Mutating an antibody Fv against a Rickettsia pterin dehydratase

The target was the putative pterin-4-alpha-carbinolamine dehydratase from Rickettsia canadensis.

Target sequence: MTVLSEKKCIPCEGGVPPLEKKEIDKLLAELQNEWQVNELGHLYKKYKFPNFVKALDFANKIAAIAEQEVHHPNLNISWGVCNVEIWTHKINGLTENDFILAAKIESKI

Starting Fv, with the heavy chain (HC) and light chain (LC) each numbered sequentially: VH: QVQLVQSGAEVKKPGASVKVSCKAFGYTFTKKVIHWVRQAPGQGLEWVGWIVPEDGGTNYAQKFQGRVTMTRDTSISTAYMELSRLRSDDTAVYYCARIRWTVRGLDIWGQGTMVTVSS VL: DIQMTQSPSSVSASVGDRVTIACRASESVRSFLNWYQQRPGKAPQLLIYAADDLYSGVPSRFSGSGSGTDFTLTINSLQPEDFATYYCQQDYFGISTFGGGTKLEIK

This is the structural model for those sequences.
Amino acid sequence: MTVLSEKKCIPCEGGVPPLEKKEIDKLLAELQNEWQVNELGHLYKKYKFPNFVKALDFANKIAAIAEQEVHHPNLNISWGVCNVEIWTHKINGLTENDFILAAKIESKI
Amino acid sequence: QVQLVQSGAEVKKPGASVKVSCKAFGYTFTKKVIHWVRQAPGQGLEWVGWIVPEDGGTNYAQKFQGRVTMTRDTSISTAYMELSRLRSDDTAVYYCARIRWTVRGLDIWGQGTMVTVSS
Amino acid sequence: DIQMTQSPSSVSASVGDRVTIACRASESVRSFLNWYQQRPGKAPQLLIYAADDLYSGVPSRFSGSGSGTDFTLTINSLQPEDFATYYCQQDYFGISTFGGGTKLEIK
Repeated sequence: MTVLSEKKCIPCEGGVPPLEKKEIDKLLAELQNEWQVNELGHLYKKYKFPNFVKALDFANKIAAIAEQEVHHPNLNISWGVCNVEIWTHKINGLTENDFILAAKIESKI
Repeated sequence: QVQLVQSGAEVKKPGASVKVSCKAFGYTFTKKVIHWVRQAPGQGLEWVGWIVPEDGGTNYAQKFQGRVTMTRDTSISTAYMELSRLRSDDTAVYYCARIRWTVRGLDIWGQGTMVTVSS
Repeated sequence: DIQMTQSPSSVSASVGDRVTIACRASESVRSFLNWYQQRPGKAPQLLIYAADDLYSGVPSRFSGSGSGTDFTLTINSLQPEDFATYYCQQDYFGISTFGGGTKLEIK
């Protein structure tokens, strides 16, 4: 069994298939227990930090990972907080790539 | 009560544009995706596209690409579909419908808006 | 686009009958297949999602089955209110298409 953080994101061109609910539930169980799926069906986690600079430093680490994987989250940064939202825009849903990105983020903190 | 309420019937000439509205009640508008589906008289359902109200992201059926624009105004919980360069075969009832990610089916539908295109 | 073919285009049946309606996709949609009921002059209503999950409030005489390319809607023990048009819909890859519809008429 391959750990999610060790997998590679598959380019979205040509269509990565959407995950079924059962697959989503399984992959959520493999991530840290604070990752969730929000009402729009997007993968979501809120990270907390002592101040704004630490939150921004974290966002820059995410940026490096996202560029390597060619798969990018939405980030919302405020004082002591970085909200991370991941989904596949083309299908407005979740693919394995979304979970791979989340797992790589978790491996770097 | 959860519902979608659409604007009234429209009669248009070929070459014109139409903009149909869809107002949401009874739920948080930004938290559910809106689809647009049309039905020509005596015909089946045809998917037009969807809009994500939170960020305005859209996707359109290939047939409508370049002629349809979907927008929203989150301050009044309203989605819009605009179809341009109308032709007679655009005559149809246009529905908006809501989808939930856990169901991935169109669970709440508007009443429909008849758009008639005649010369 | 993935094309959805429904058969038959119409069916006549009596109250109490069992009816099956088929839907075929031109390529696999896995379980991303929904069924809708539309009564004359009304908007469609969701019956089945994810190929076989019954939507809340829908009577248990409705059931869905299939995966991949071949799907079936079954109505056991038809009631007078079941005479309507039925549509399948695929929602795979963020592009949706509907089947052509099946009109269920009273015999």

All the structures and binding effects here were computed, and it would take experiments to confirm them.

The first variant combined HC E54R with LC F93G, and the predicted consequence for complex formation was a gain. The starting Fv could not be placed reliably on the target, whereas this one settled onto a defined site. HC R54, in CDR-H2, rested against target L40 and formed a salt bridge with target E85, a residue that the original glutamate would presumably have repelled. LC G93, in CDR-L3, only grazed target P18, K90 and I91, so removing the phenylalanine ring may have let that loop approach. Either mutation could have been responsible, and both were carried forward in the current lead.

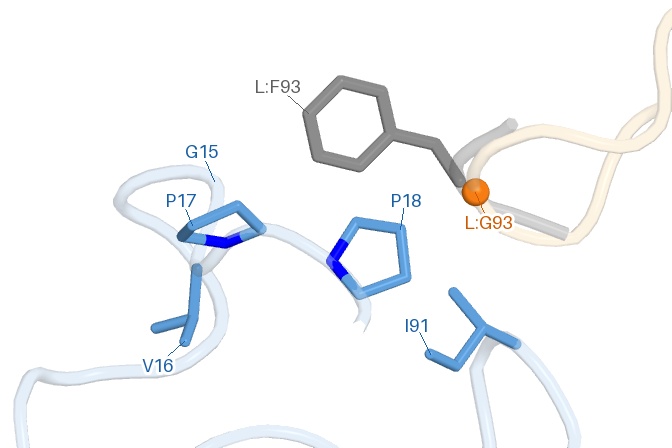
LC F93G beside target G15, V16, P17, P18 and I91, with the old side chain in gray, the new residue in orange and the target in blue. Only one of the repeated predictions is pictured each time, with dashes for its possible hydrogen bonds; the text counts only contacts that most of the models share.

Next came HC K31S, HC T102E and LC D91N together, and predicted binding improved. In CDR-H1, HC K31 had simply leaned on target E39, while the serine kept that contact and added a hydrogen bond to it. Neither HC 102 in CDR-H3 nor LC 91 in CDR-L3 touched the target consistently, before or after. Elsewhere, HC R104 gained a hydrogen bond to the backbone of target L19, and HC V52 lost its packing against target N92. A short hydroxyl side chain is a reasonable partner for a carboxylate, but the serine's share of the gain was not isolated. All three mutations joined the current lead.

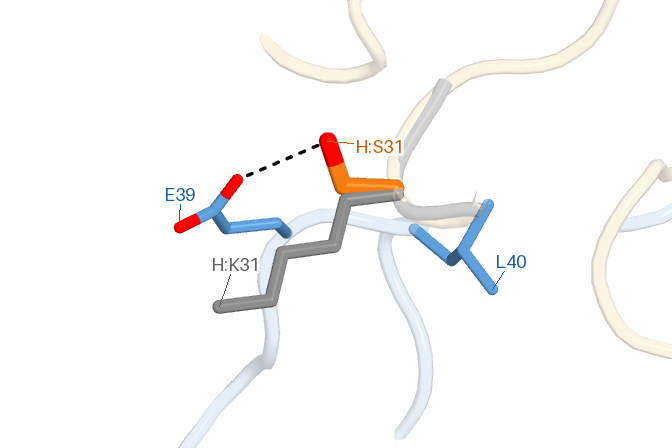
HC K31S with target E39 and L40.

The LC D52T variant kept about the same predicted affinity. This CDR-L2 position had no lasting contact with the target as either aspartate or threonine. HC V52 regained its packing against target N92, but that brought no clear benefit, and the current lead stayed as it was.

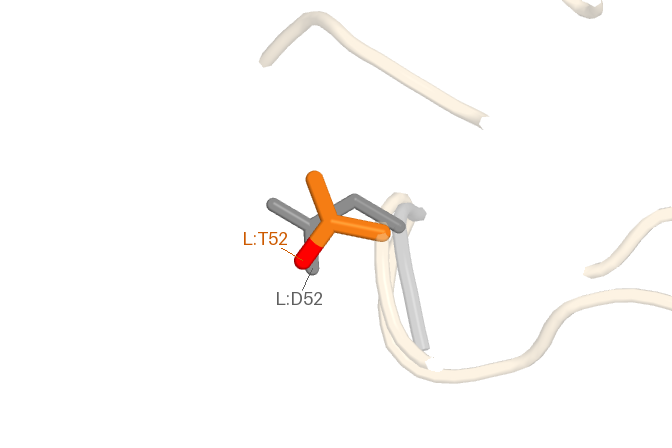
LC D52T, with no target residue near enough to be drawn.

For HC S31K, HC V33D and HC W101F, the computed result was a large loss of binding. The Fv no longer had a dependable position on the target, so only the old contacts offered clues. HC W101, in CDR-H3, had been nestled against target K21, I24, V37, E39, L40 and G41, with a hydrogen bond to the backbone of target N38. HC S31 had been hydrogen bonded to target E39, and HC V33, in CDR-H1, had brushed target L40 and N92. A smaller ring, a lost hydroxyl or a new charge beside a leucine could each have hurt. None of these mutations was kept.

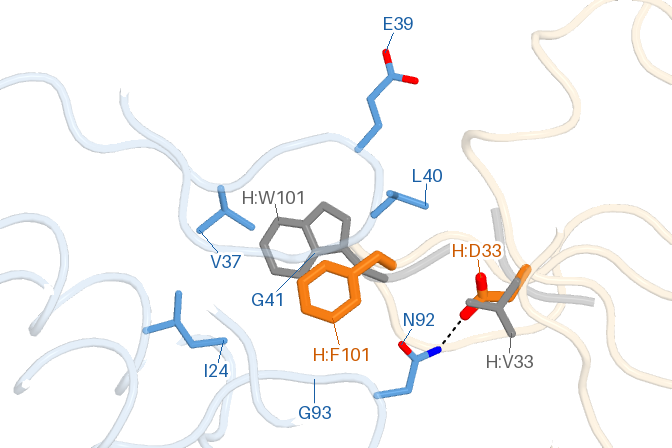
HC W101F and HC V33D with target I24, V37, E39, L40, G41, N92 and G93.

With HC P53A, predicted binding held. Although this CDR-H2 position lies between HC V52 and HC R54, which both touched target L40, neither proline nor alanine made a stable contact of its own. HC R104 picked up packing against target K21, as did LC F32 against target L19, to no clear effect. The loop apparently did not need proline's rigidity, but the alanine offered no advantage and was not adopted.

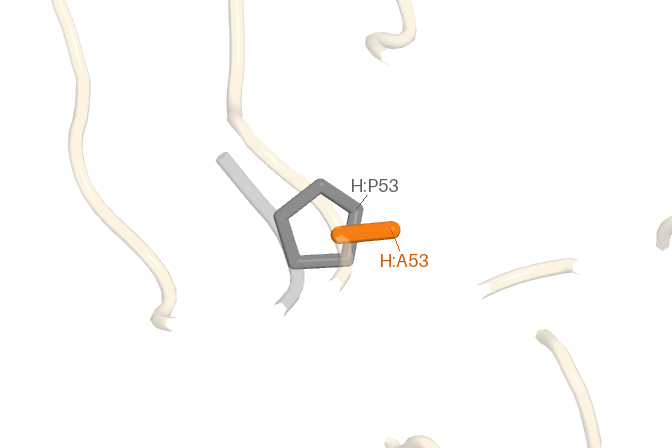
HC P53A, with no target residue within drawing distance.

The HC W101A variant lost a great deal of predicted affinity and had no well-defined binding mode. Because this mutation came alone, it showed directly how much the design depended on the tryptophan. A methyl group cannot span the surface from target K21 and I24, on a helix, to the stretch from target V37 to G41. The likely explanation was that the broad indole anchored the Fv there, helped by the hydrogen bond to the backbone of target N38. The current lead kept HC W101.

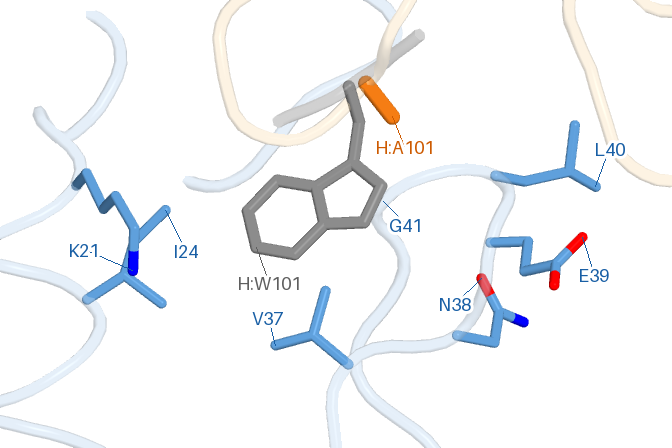
HC W101A among target K21, I24, V37, N38, E39, L40 and G41.

HC K32R was then paired with LC R30Y, and the modelled effect on complex formation was a large loss. In the current lead, HC K32 in CDR-H1 formed a salt bridge with target E39. LC R30 in CDR-L1 lay against target E20, formed salt bridges with target E20 and E23, and hydrogen bonded to the backbone of target P18. The variant could not be placed with any certainty. Tyrosine has no positive charge to offer those glutamates, which made it the more obvious suspect, although the bulkier arginine at HC 32 may also have fitted poorly. Both were dropped.

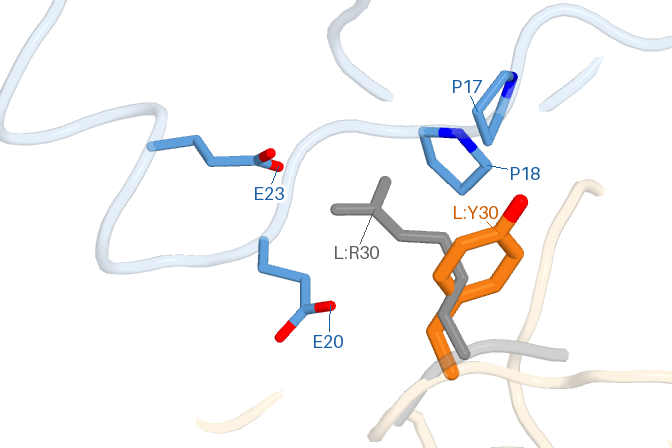
LC R30Y with target P17, P18, E20 and E23.

When LC R30K was tried alone, binding was predicted to hold. Lysine preserved the hydrogen bond to the backbone of target P18, the packing against target E20 and the salt bridge with target E23, but not the salt bridge with target E20. Meanwhile, HC N59 gained a hydrogen bond to the backbone of target K90, and HC R104 traded its hydrogen bond to target L19 for packing against target K21. This suggested that a long, positive side chain mattered more at LC 30 than arginine's exact geometry. With nothing gained overall, the arginine stayed.

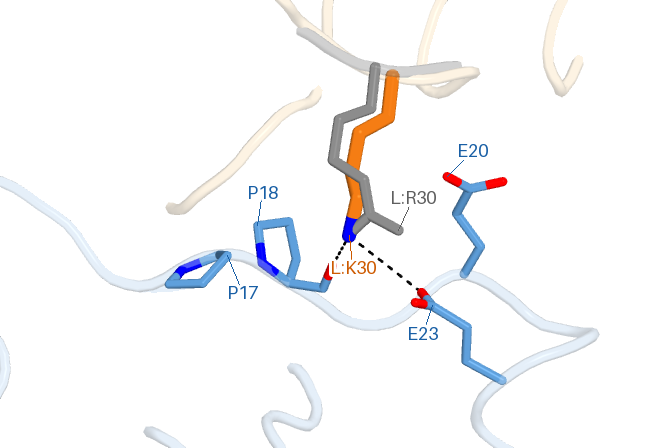
LC R30K with target P17, P18, E20 and E23.

The variant carrying HC W101R and LC G93F fell steeply in predicted affinity, and no trustworthy complex emerged. Arginine is large, but its flexible, charged side chain was probably a poor substitute for a flat indole against target I24, V37 and L40. The LC mutation restored the starting phenylalanine where glycine had just skimmed target I91, possibly crowding that spot. Since losing the tryptophan had already proved so costly by itself, this said little about the phenylalanine. The current lead was unchanged.

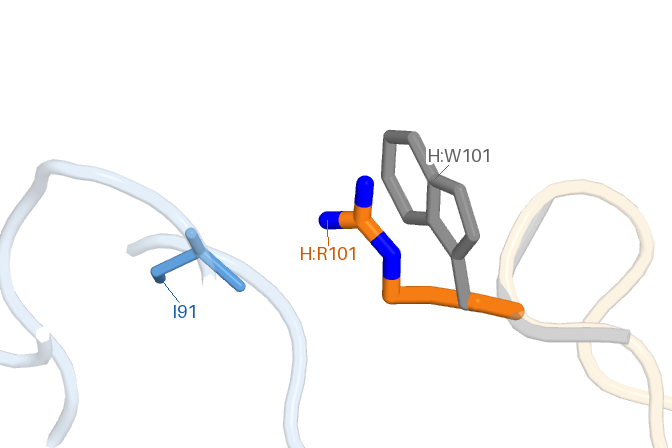
HC W101R with target I91, the old binder overlaid on the new pose.

Combining HC S31K, HC V52I and HC W101F gave a predicted loss of binding. The Fv still occupied the site, so the new contacts could be read. HC F101 reached only target V37 and G41, giving up the rest of the tryptophan's packing and its backbone hydrogen bond. HC K31 formed a salt bridge with target E39, but HC K32 lost its own, so the charge pair merely changed hands. HC I52 lay against target N92 where valine had touched target L40, and LC Y92 gained packing against target P17.

The shrunken aromatic contact was a plausible cause, though it was not isolated. The earlier variant that shared HC S31K and HC W101F had fared much worse, hinting that HC V33D had done additional harm or that HC V52I partly compensated here. This set was also discarded.

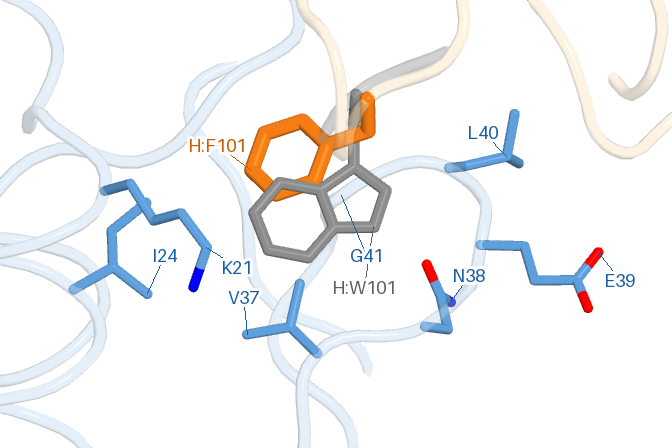
HC W101F among target K21, I24, V37, N38, E39, L40 and G41.

In the case of HC I99D, computed binding improved slightly. Neither residue at this CDR-H3 position kept up any contact with the target. Elsewhere, HC V52 gained packing against target N92, and HC R104 lost its hydrogen bond to the backbone of target L19. An effect on the shape of the loop carrying HC W101 was conceivable, but the contacts did not explain the gain. HC D99 became part of the current lead.

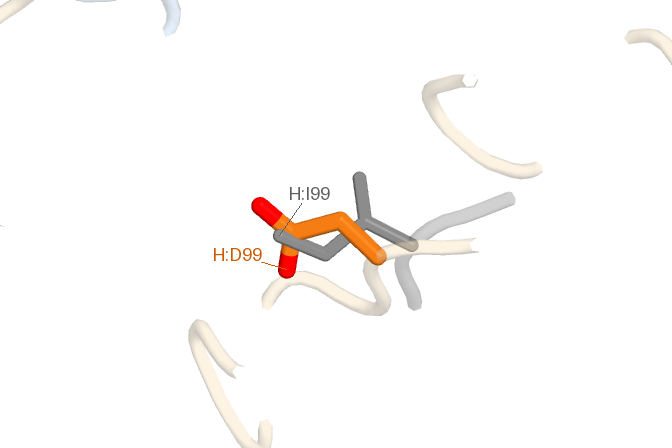
HC I99D, with no target residue close enough to show.

The LC D52T variant, now made from this updated lead, gained a little predicted affinity. The position again had no persistent target contact, and the only change noted elsewhere was that HC W101 stopped packing against target I24, which hardly accounted for an improvement. The same mutation had been neutral earlier, so its small benefit may have depended on the background or reflected variation between predictions. It was carried into the current lead.

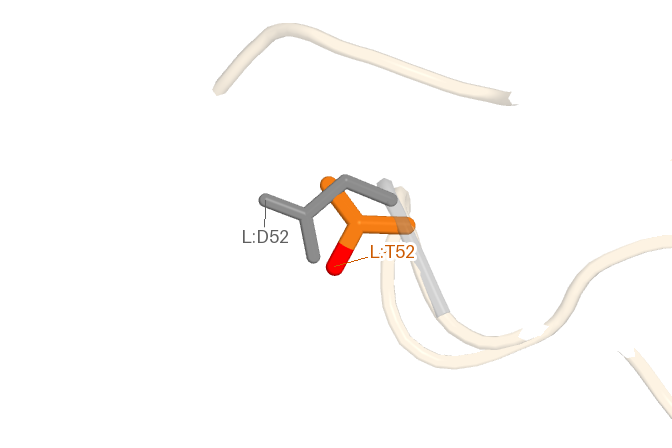
LC D52T, with no target residue in range to be drawn.

For HC S31R, LC R30Y and LC F32I together, the expected consequence for binding was a large loss. Beforehand, HC S31 had rested on target E39, LC R30 had paired with target E20 and E23, and LC F32 in CDR-L1 had covered target P18 and E20. Afterwards the Fv had no reliable placement. Stripping both a positive charge and an aromatic ring from CDR-L1 probably weakened its hold around target E20. Both variants containing LC R30Y had now done badly, though always alongside other mutations. None of the three was retained.

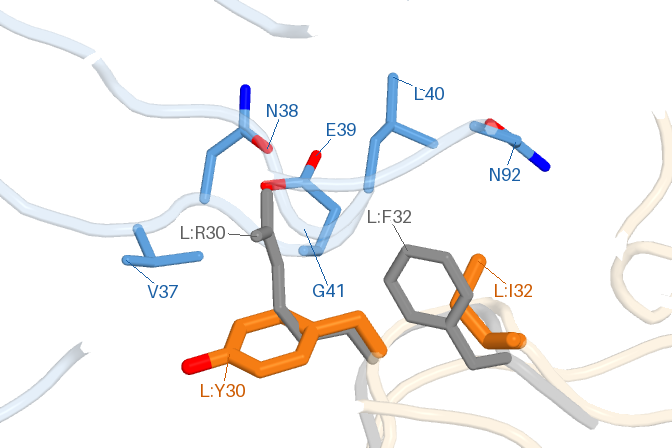
LC R30Y and LC F32I with target V37, N38, E39, L40, G41 and N92, the old binder overlaid on the new pose.

With LC G94I, predicted binding worsened. The glycine, in CDR-L3, had made only glancing contact with target K90 and I91, whereas isoleucine pressed against target G14 and K90. The extra packing therefore did not make a better design. A branched side chain may have crowded the approach, or the loop may have needed a backbone conformation that glycine adopts more easily. The current lead kept LC G94.

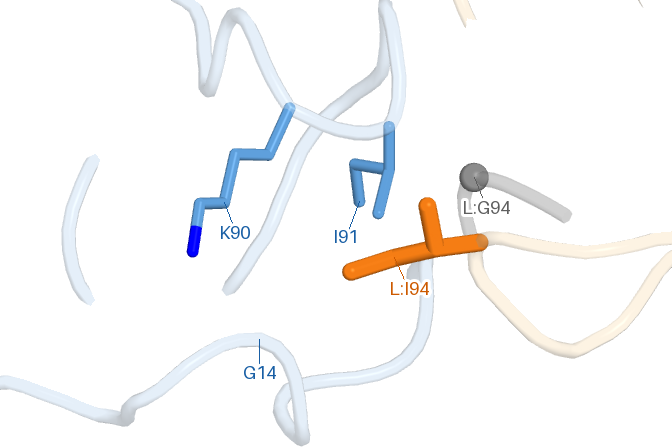
LC G94I with target G14, K90 and I91.

The variant with HC R54M, HC W101D and LC S31R lost much of its predicted affinity and no longer settled convincingly on the target. Methionine could not reproduce the salt bridge from HC R54 to target E85. Aspartate replaced the anchoring tryptophan with a small negative group at a partly hydrophobic patch that included target E39. LC S31, in CDR-L1, had hydrogen bonded to target E20 through both its backbone and its side chain, an arrangement that arginine might have disrupted despite its complementary charge. Losing the tryptophan may have been enough by itself, so the other two mutations could not be judged. All were rejected.

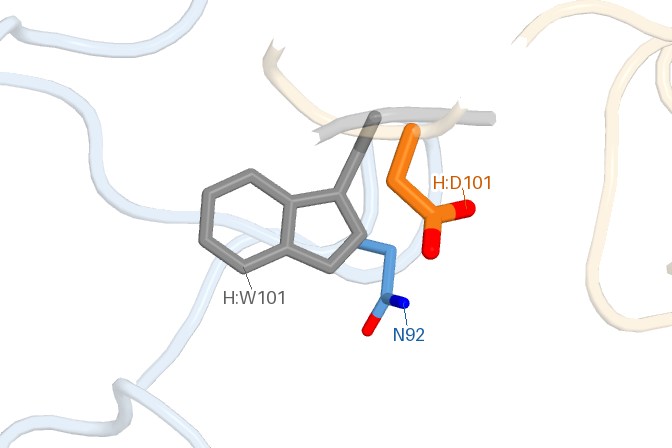
HC W101D with target N92, the old binder overlaid on the new pose.

The best design overall was the lead that took up LC D52T. It carried HC K31S, E54R, I99D and T102E, plus LC D52T, D91N and F93G. Its predicted binding was far better than that of the starting Fv, although confidence in the modelled interface was only moderate.

Final sequence: VH: QVQLVQSGAEVKKPGASVKVSCKAFGYTFTSKVIHWVRQAPGQGLEWVGWIVPRDGGTNYAQKFQGRVTMTRDTSISTAYMELSRLRSDDTAVYYCARDRWEVRGLDIWGQGTMVTVSS VL: DIQMTQSPSSVSASVGDRVTIACRASESVRSFLNWYQQRPGKAPQLLIYAATDLYSGVPSRFSGSGSGTDFTLTINSLQPEDFATYYCQQNYGGISTFGGGTKLEIK

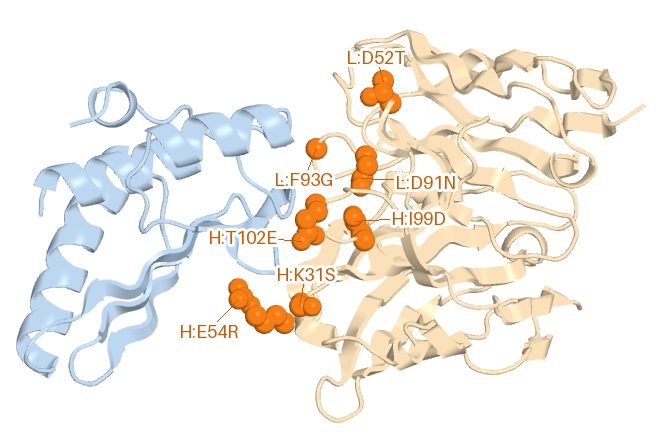
The final complex, with the target in pale blue, the binder in pale orange and the side chains that differ from the start as orange spheres.

Most clearly, the predictions favored tryptophan at HC 101, lying across target K21, V37, E39, L40 and G41 and hydrogen bonding to the backbone of target N38. They also favored positive side chains facing the target's glutamates: arginine or lysine at LC 30 for target E20 and E23, and, less directly tested, arginine at HC 54 for target E85. In the best design, small polar serines at HC 31 and LC 31 met target E39 and E20, respectively. The remaining packing came from LC F32 on target P18 and E20, LC Y92 on target P17, HC W50 on target I91 and N92, and HC V52 on target N92.

Glycine appeared to suit CDR-L3, with direct evidence at LC 94 and only combined mutations to go on at LC 93. The predictions argued against replacing HC W101 or adding bulk at those glycines and, more tentatively, against removing the charge at LC 30, losing the ring at LC 32 or putting an acid at HC 33.